The binder covers a patch of helix and adjoining loop on a carrier domain-containing protein from the Terrabacteria group. Methionine, leucine and isoleucine side chains lie exposed there, among acidic and other polar residues. A 92-residue minibinder meets this surface mainly with its first three β-strands.

Target sequence: MQRKQEIQEIVKNYIGTRISLDDLDEEINIFEEGLVNSLFAIELMTFLEKAFAIKVGMDDLDMSYYRSIHAIADFVMRKEAEGVV

Starting binder: SLYDYGARYRGAAEILDENGNLEFYILALVKVEDGIYKVKIKYSDGTPVVDEEEVEIEEEDEDTIEFEAEDVNGNEYEVIFDKNNRTFTLYQ

Backbone model:
């Protein structure tokens, strides 16, 4: 719970520096709304690797994992749990 | 060493479909040995396009990686990946 909110805040701040949104909802699909392009997806994956010390691999290329702040936070938590094992 | 398992690249392409809508593709390459890469290409919705464990590279230099790949339906494409721009082109 608390970790997910921390991740969401970090991700929201990153997205907010790249696109101008007055009201960025955690559930908005940022790719379907035309807010970002495919190169942003590549940059986002790199940001997540650095910010959370996780690896975004070849099996992680499903954009549904990155479609919203909520989805990104779930993905990051899953990848963080994988790194602990 | 885990760090020495090969180079990894990610790229994107934006291609117009038959209706004029912009489609996004995501590519990942992992070098598995000299001149051979594992290749995945997907539409942005996760639909697989290319998923090959070992692709022999036709040409590679400091700027590009060129190879032939087969999509999930058996169609063959020439792929040119730009290392600097992180973009790629598919053509037959």
């Amino acid at each position: 719970m608390q970790r997910k909110q921390e991740i969401q805040e970090i991700v929201k701040n990153y997205i907010g520096t790249r696109i101008s949104l007055d009201d960025l909802d955690e559930e908005i699909n940022i790719f379907e709304e035309g807010l970002v392009n495919s190169l942003f997806a590549i940059e986002l994956m790199t940001f997540l690797e650095k910010a959370f010390a996780i690896k975004v691999g070849m099996d992680d290329l499903d954009m549904s994992y990155y479609r919203s702040i909520h989805a990104i936070a779930d993905f990051v938590m899953r990848k963080e749990a994988e790194g602990v094992v | 060493s885990l760090y020495d398992y090969g180079a990894r690249y990610r790229g994107a392409a934006e291609i117009l479909d038959e209706n004029g809508n912009l489609e996004f593709y995501i590519l990942a390459l992992v070098k598995v040995e000299d001149g051979i890469y594992k290749v995945k290409i997907k539409y942005s919705d996760g639909t697989p396009v290319v998923d090959e464990e070992e692709v022999e590279i036709e040409e590679e230099d400091e700027d590009t990686i060129e190879f032939e790949a087969e999509d999930v339906n058996g169609n063959e494409y020439e792929v040119i990946f730009d290392k600097n721009n992180r973009t790629f082109t598919l053509y037959q």

Every structure and effect described here comes from computer modelling of the interface, with nothing measured. Each candidate is made from the best design so far, called the parent, and compared with it.

Q: The binder's R8 and R10, on strand 1, both form salt bridges with target E49. R10 also lies against target I42 and M45 and hydrogen bonds to the backbone of V56. What does R8I+R10L do?

A: The candidate is predicted to bind more weakly, and the parent stays. It has no reliable modelled position on the target. Neither new side chain can form salt bridges or hydrogen bonds, a likely cost, though the two swaps cannot be judged separately.

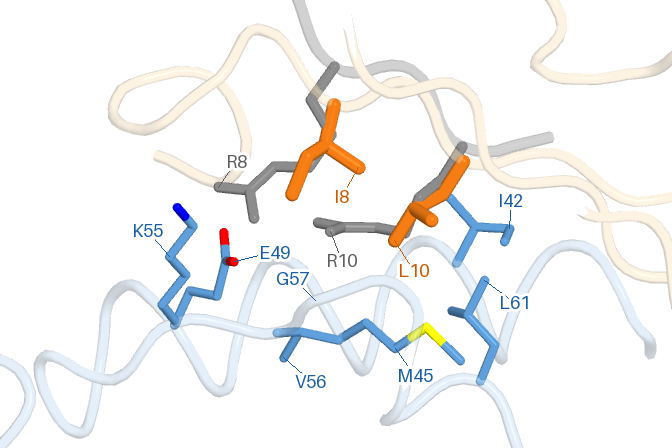
R8I+R10L near target I42, M45, E49 and V56, with old side chains in gray, new ones in orange and target residues in blue. Each close-up shows one of several predicted models, with close polar atoms joined by dashes; the description keeps to bonds found in a majority of the models.

Q: On strand 3, binder K38 and K40 rest against target M58, and K40 pairs with target D59. How does K38M+K40M fare?

A: It is a poorer predicted binder and is dropped. Its placement is too uncertain to read contacts from. Methionine resembles the greasy stem of lysine but lacks the charged tip, so losing the D59 salt bridge may contribute.

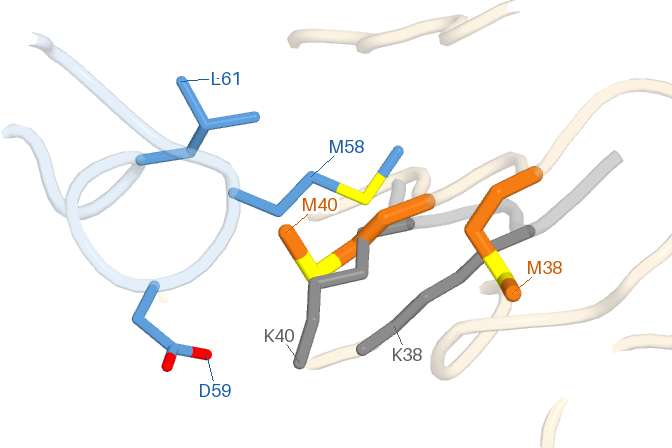
K38M+K40M beside target M58, D59 and L61.

Q: Binder N85 sits in a loop and only grazes target L39. What follows from N85T?

A: Predicted binding is about the same, and the swap is not kept. Threonine grazes L39 just as lightly. Binder T87 gains contact with L39, to no evident benefit.

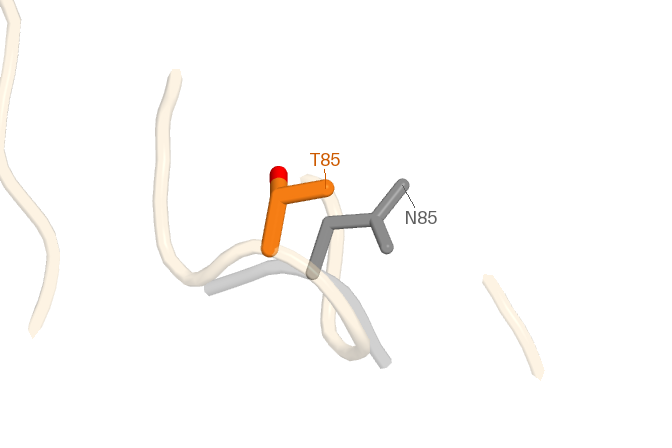
N85T, with no target residue near enough to draw.

Q: F24, on the binder's second strand, leans on target S38. What happens with F24E?

A: This candidate is predicted to bind more tightly and becomes the parent. E24 only brushes target N37 and S38, and binder E14 loses its hydrogen bonds to S38, so the contacts do not explain the gain. Possibly a carboxylate suits this polar spot at the start of a target helix better than an aromatic ring does.

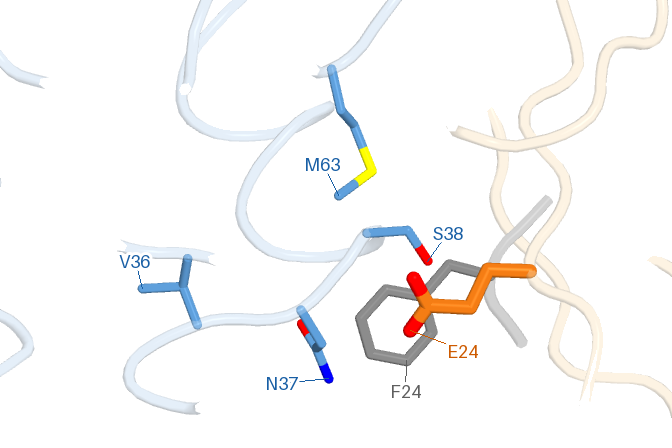
F24E next to target N37 and S38.

Q: Binder A28, also on strand 2, touches target M58 and L61. What is the effect of A28V?

A: The swap is expected to hurt badly and is discarded. No dependable arrangement of the complex emerges. The likely reason is space: alanine's methyl group already reaches the target, and branched valine may hold the two surfaces apart.

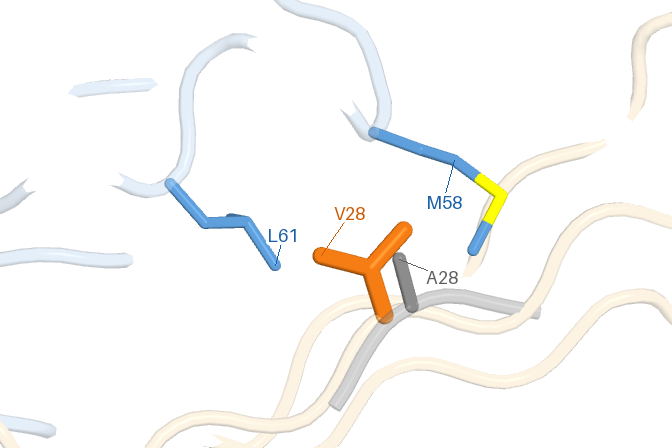
A28V with target M58 and L61.

Q: The neighbouring binder residue, L27, makes only glancing contact with target L61. What about L27Y?

A: The result is a far poorer predicted binder, so leucine stays. The modelling cannot place this candidate with confidence. Side chains alternate sides along a strand, so position 27 probably points into the binder, where a bulky tyrosine could disturb the fold.

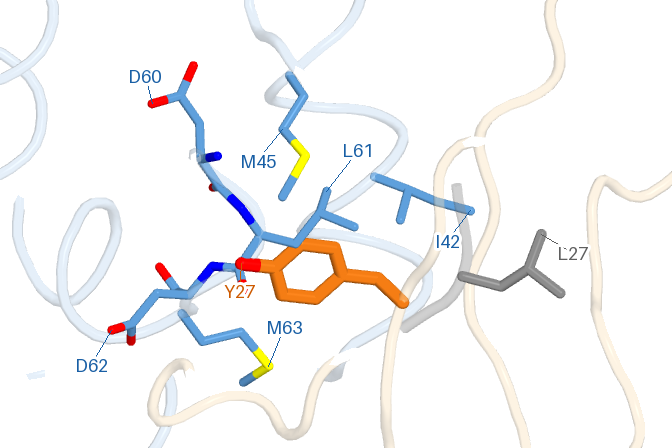
L27Y laid onto the parent's pose, near target I42, M45, L61 and M63.

Q: Binder A12, on strand 1, sits against target S38 and L39, while binder E24 skims N37 and S38. How does A12K+E24L compare?

A: It is predicted to bind far more weakly and is set aside. There is no trustworthy model of its contacts. Lysine may be too long for the space at 12, and leucine removes the favored glutamate at 24. Either or both could be responsible.

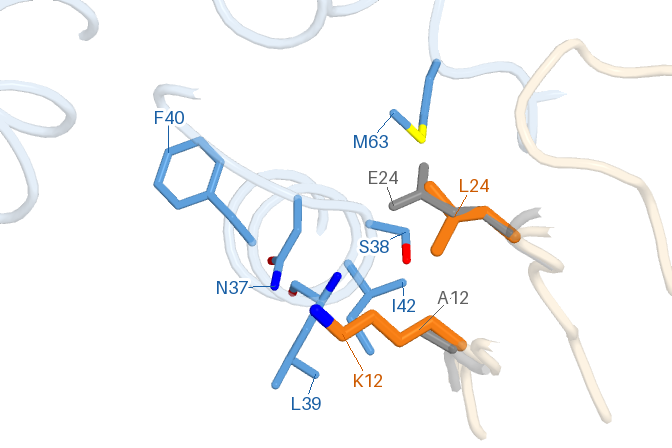
A12K+E24L laid onto the parent's pose, by target N37, S38, L39 and I42.

Q: I26, on the binder's strand 2, contacts target L61 and M63. What comes of I26L?

A: A better predicted binder results, and it is the new parent. L26 keeps both contacts and also reaches target I42, while binder K42 gains a hydrogen bond to the backbone of target M58. Leucine is the same size as isoleucine but branches farther from the backbone, which probably fits this hydrophobic patch better.

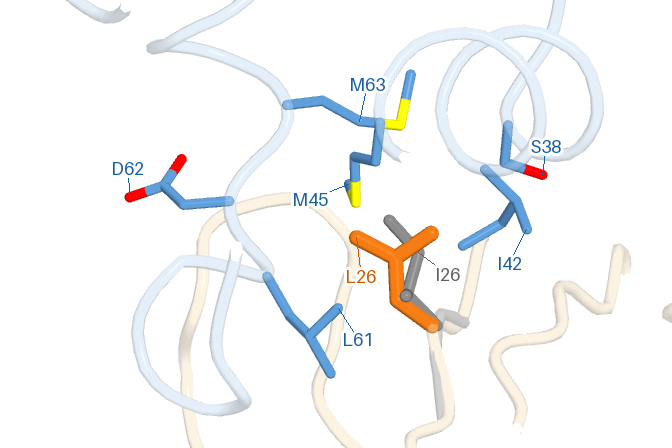
I26L among target I42, L61 and M63.

Q: In the binder's loops, Y5 lightly touches target K55, and S44 lies against target M63, joined to it by a backbone-to-backbone hydrogen bond. What does Y5Q+S44L do?

A: Little changes in predicted binding, and the parent stands. Q5 has no lasting contact, and L44 touches target F31, S38 and M63 but loses the hydrogen bond. Elsewhere, binder R8, A12 and E24 gain contacts while L26, A28 and K42 lose some, so the changes may cancel.

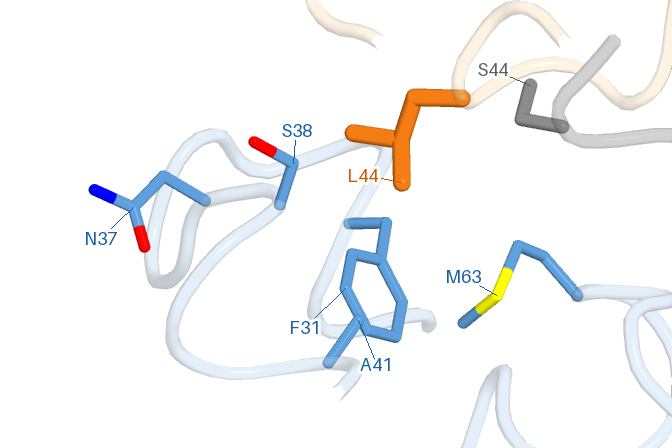
S44L with target F31, S38 and M63.

Q: Binder N85 still just reaches target L39. How does N85T fare in the present parent?

A: The candidate is predicted to bind about as well, and asparagine is retained. T85 is equally marginal to L39, suggesting that this loop position lies too far out for the swap to matter.

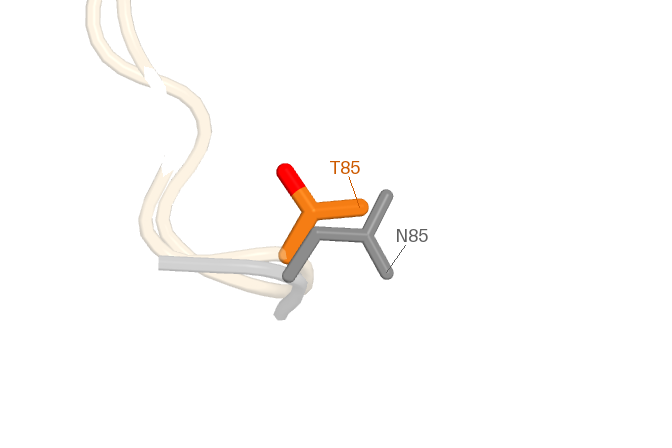
N85T, with no target residue within drawing range.

Q: Binder A7, in a loop, grazes target V56, and binder K40 contacts M58 and forms a salt bridge with D59. What is the effect of A7W+K40I?

A: Together they are expected to hurt greatly, and neither is kept. W7 hydrogen bonds to the V56 backbone and I40 still touches M58, but the salt bridge is gone and binder A28 loses target L61. Both candidates lacking K40 fare worse, which suggests its charge matters, although neither changes it alone.

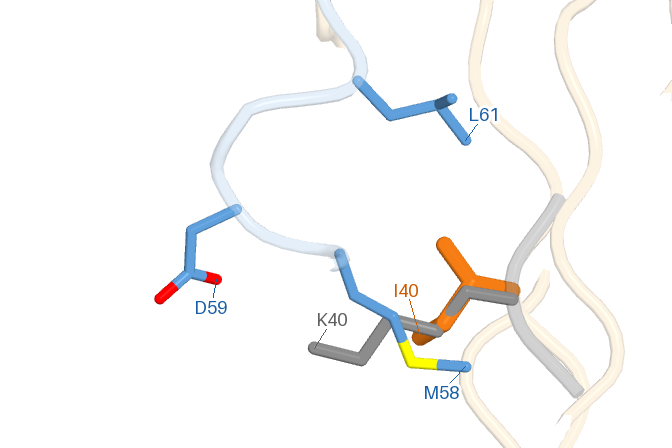
K40I beside target M58, D59 and L61.

Q: T89, on the binder's strand 8, has no consistent contact with the target. What happens with T89R?

A: No real difference in binding is predicted, so the parent remains. Arginine finds no steady partner either, which probably explains the result. Binder E24 gains a hydrogen bond to target S38 without shifting the outcome.

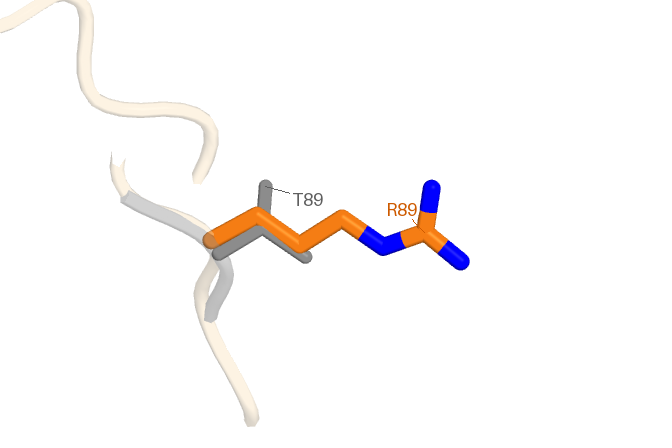
T89R, with no target residue close enough to show.

Q: Binder V30, on strand 2, touches target M58. Binder K42, on strand 3, hydrogen bonds to the M58 backbone and rests on target L61. How does V30E+K42V compare?

A: The pair is expected to help, and both swaps pass into the parent. V42 keeps the L61 contact without the hydrogen bond, and E30 hardly meets M58. Binder E24 hydrogen bonds to target S38, and binder E52 settles against M58, despite nearing the like charge of target D59. Valine favors strands and may suit the nonpolar L61, but neither swap can be credited alone.

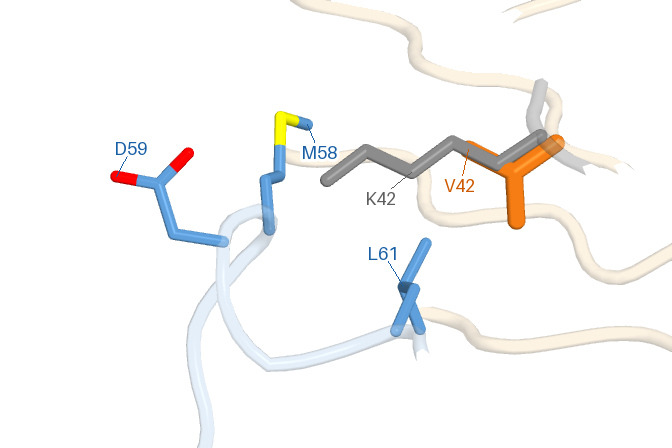
K42V near target M58, D59 and L61.

Q: G46, in a binder loop, has only faint contact with target L61 and D62. What follows from G46W?

A: This candidate is predicted to bind much more weakly, and glycine stays. Tryptophan spreads over target F31, A41, M45, L61, D62, M63 and Y66. However, binder L26 loses L61 and M63, K40 loses M58, and R8 comes close to the positive target K55. The large ring seems to make its contacts at the expense of the existing fit.

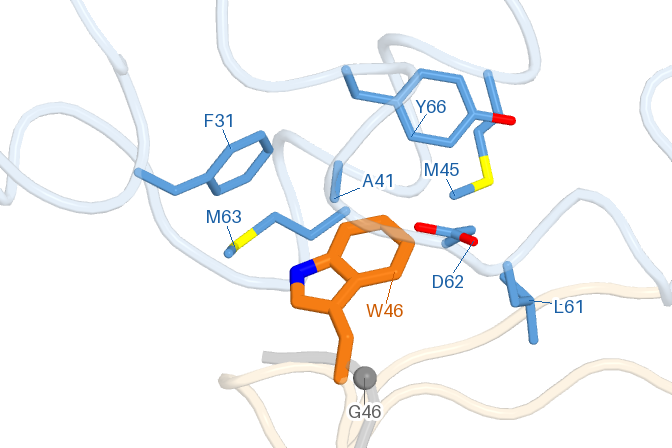
G46W, with the parent laid onto the new pose, amid target F31, M45, L61, M63 and Y66.

Q: The binder's loop residues Y5 and D45 brush target K55 and D62, respectively. What does Y5E+D45E do?

A: It makes a comparable predicted binder and is not carried forward. E5 forms no steady contact, even with the oppositely charged K55, and E45 remains at the fringe of D62. Both positions appear peripheral.

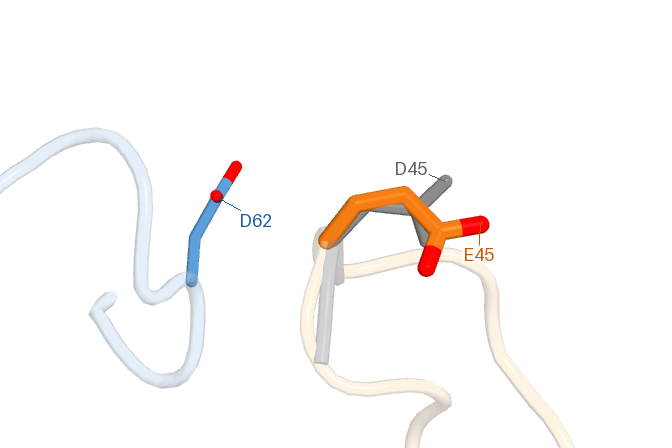
D45E alongside target D62.

Q: Binder S44 still touches target M63 and shares a backbone hydrogen bond with it. What happens with S44L alone?

A: Here the swap is expected to hurt, so serine is kept. L44 contacts target S38 and M63, but the hydrogen bond disappears and binder L26 loses target L61. Leucine also cost that bond in the neutral Y5Q+S44L candidate, where the parent differed and gains elsewhere may have compensated.

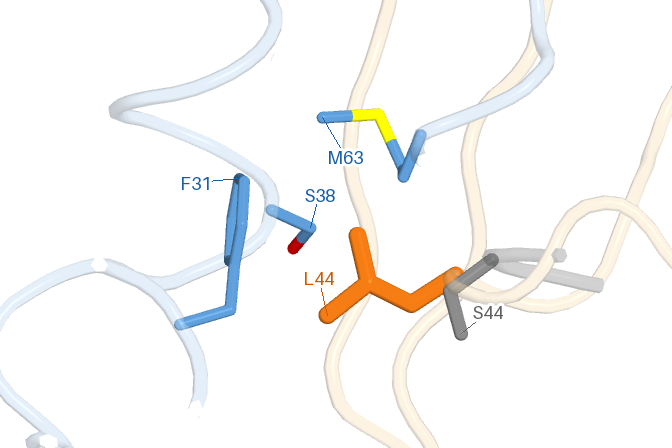
S44L next to target F31, S38 and M63.

Q: Binder L2, in a loop, makes no stable target contact, while binder A12 lies against target S38 and L39. How does L2V+A12L fare?

A: It is a poorer predicted binder and is dropped. V2 stays out of contact, and L12 touches only S38. Binder E24 loses its packing and backbone hydrogen bond with S38, and binder L26 loses target I42. Crowding at 12 would fit both this result and A12K+E24L, though each includes a second swap.

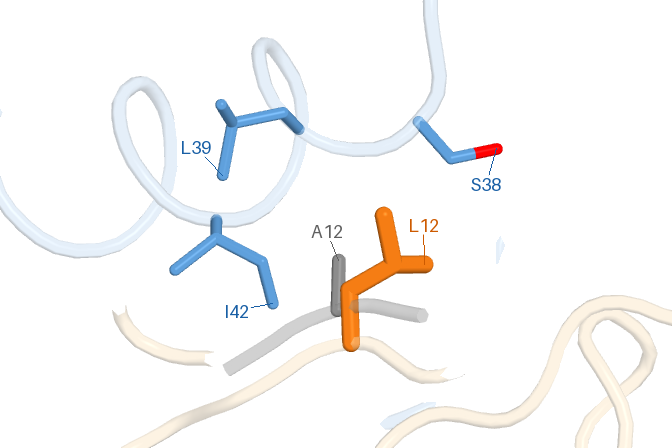
A12L with target S38, L39 and I42.

Q: Given binder S44's packing and backbone hydrogen bond with target M63, what is the effect of S44A?

A: Predicted binding is essentially level, and the parent is unchanged. Alanine preserves both interactions. The serine hydroxyl therefore seems dispensable, and a small side chain may be what lets the backbones meet.

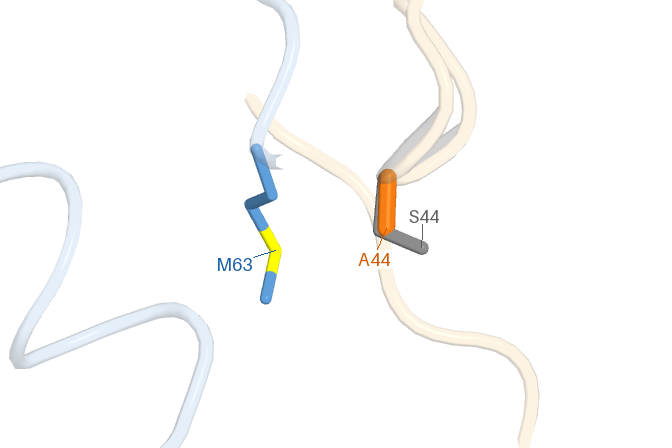
S44A beside target M63.

The best design carries F24E+I26L+V30E+K42V. It is predicted to bind far more tightly than the starting binder, and its interface is modelled with confidence.

Its sequence: SLYDYGARYRGAAEILDENGNLEEYLLALEKVEDGIYKVKIVYSDGTPVVDEEEVEIEEEDEDTIEFEAEDVNGNEYEVIFDKNNRTFTLYQ

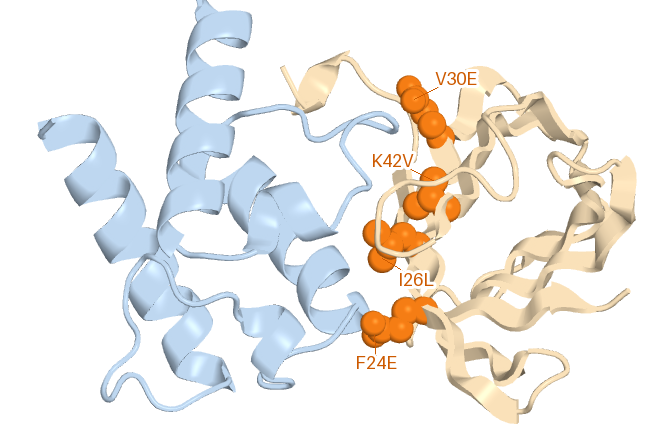
The whole final complex, with the target in pale blue, the binder in pale orange and side chains that differ from the start as orange spheres.

The predictions favor a binder that covers the target's I42, M58, L61 and M63 with closely fitting nonpolar side chains of modest size. That means leucine at binder position 26, alanine at 28 and, judged only together with E30, valine at 42. A small residue at 44, serine or alanine, preserves the backbone hydrogen bond to target M63.

Around this centre, they favor charged side chains. Binder R8 and R10 pair with target E49 and hydrogen bond to the V56 backbone, K38 and K40 rest on M58 with K40 reaching D59, and E24 hydrogen bonds to S38. Binder R86 also pairs with target E43 in the best design, though no candidate tests it.

The predictions argue against trading the basic pairs at binder positions 8 and 10 or 38 and 40 for nonpolar ones, and against added bulk at 27, 28, 46 and probably 12, even when it brings new contacts. The swaps tried at the outlying positions 5, 45, 85 and 89 are expected to make little difference.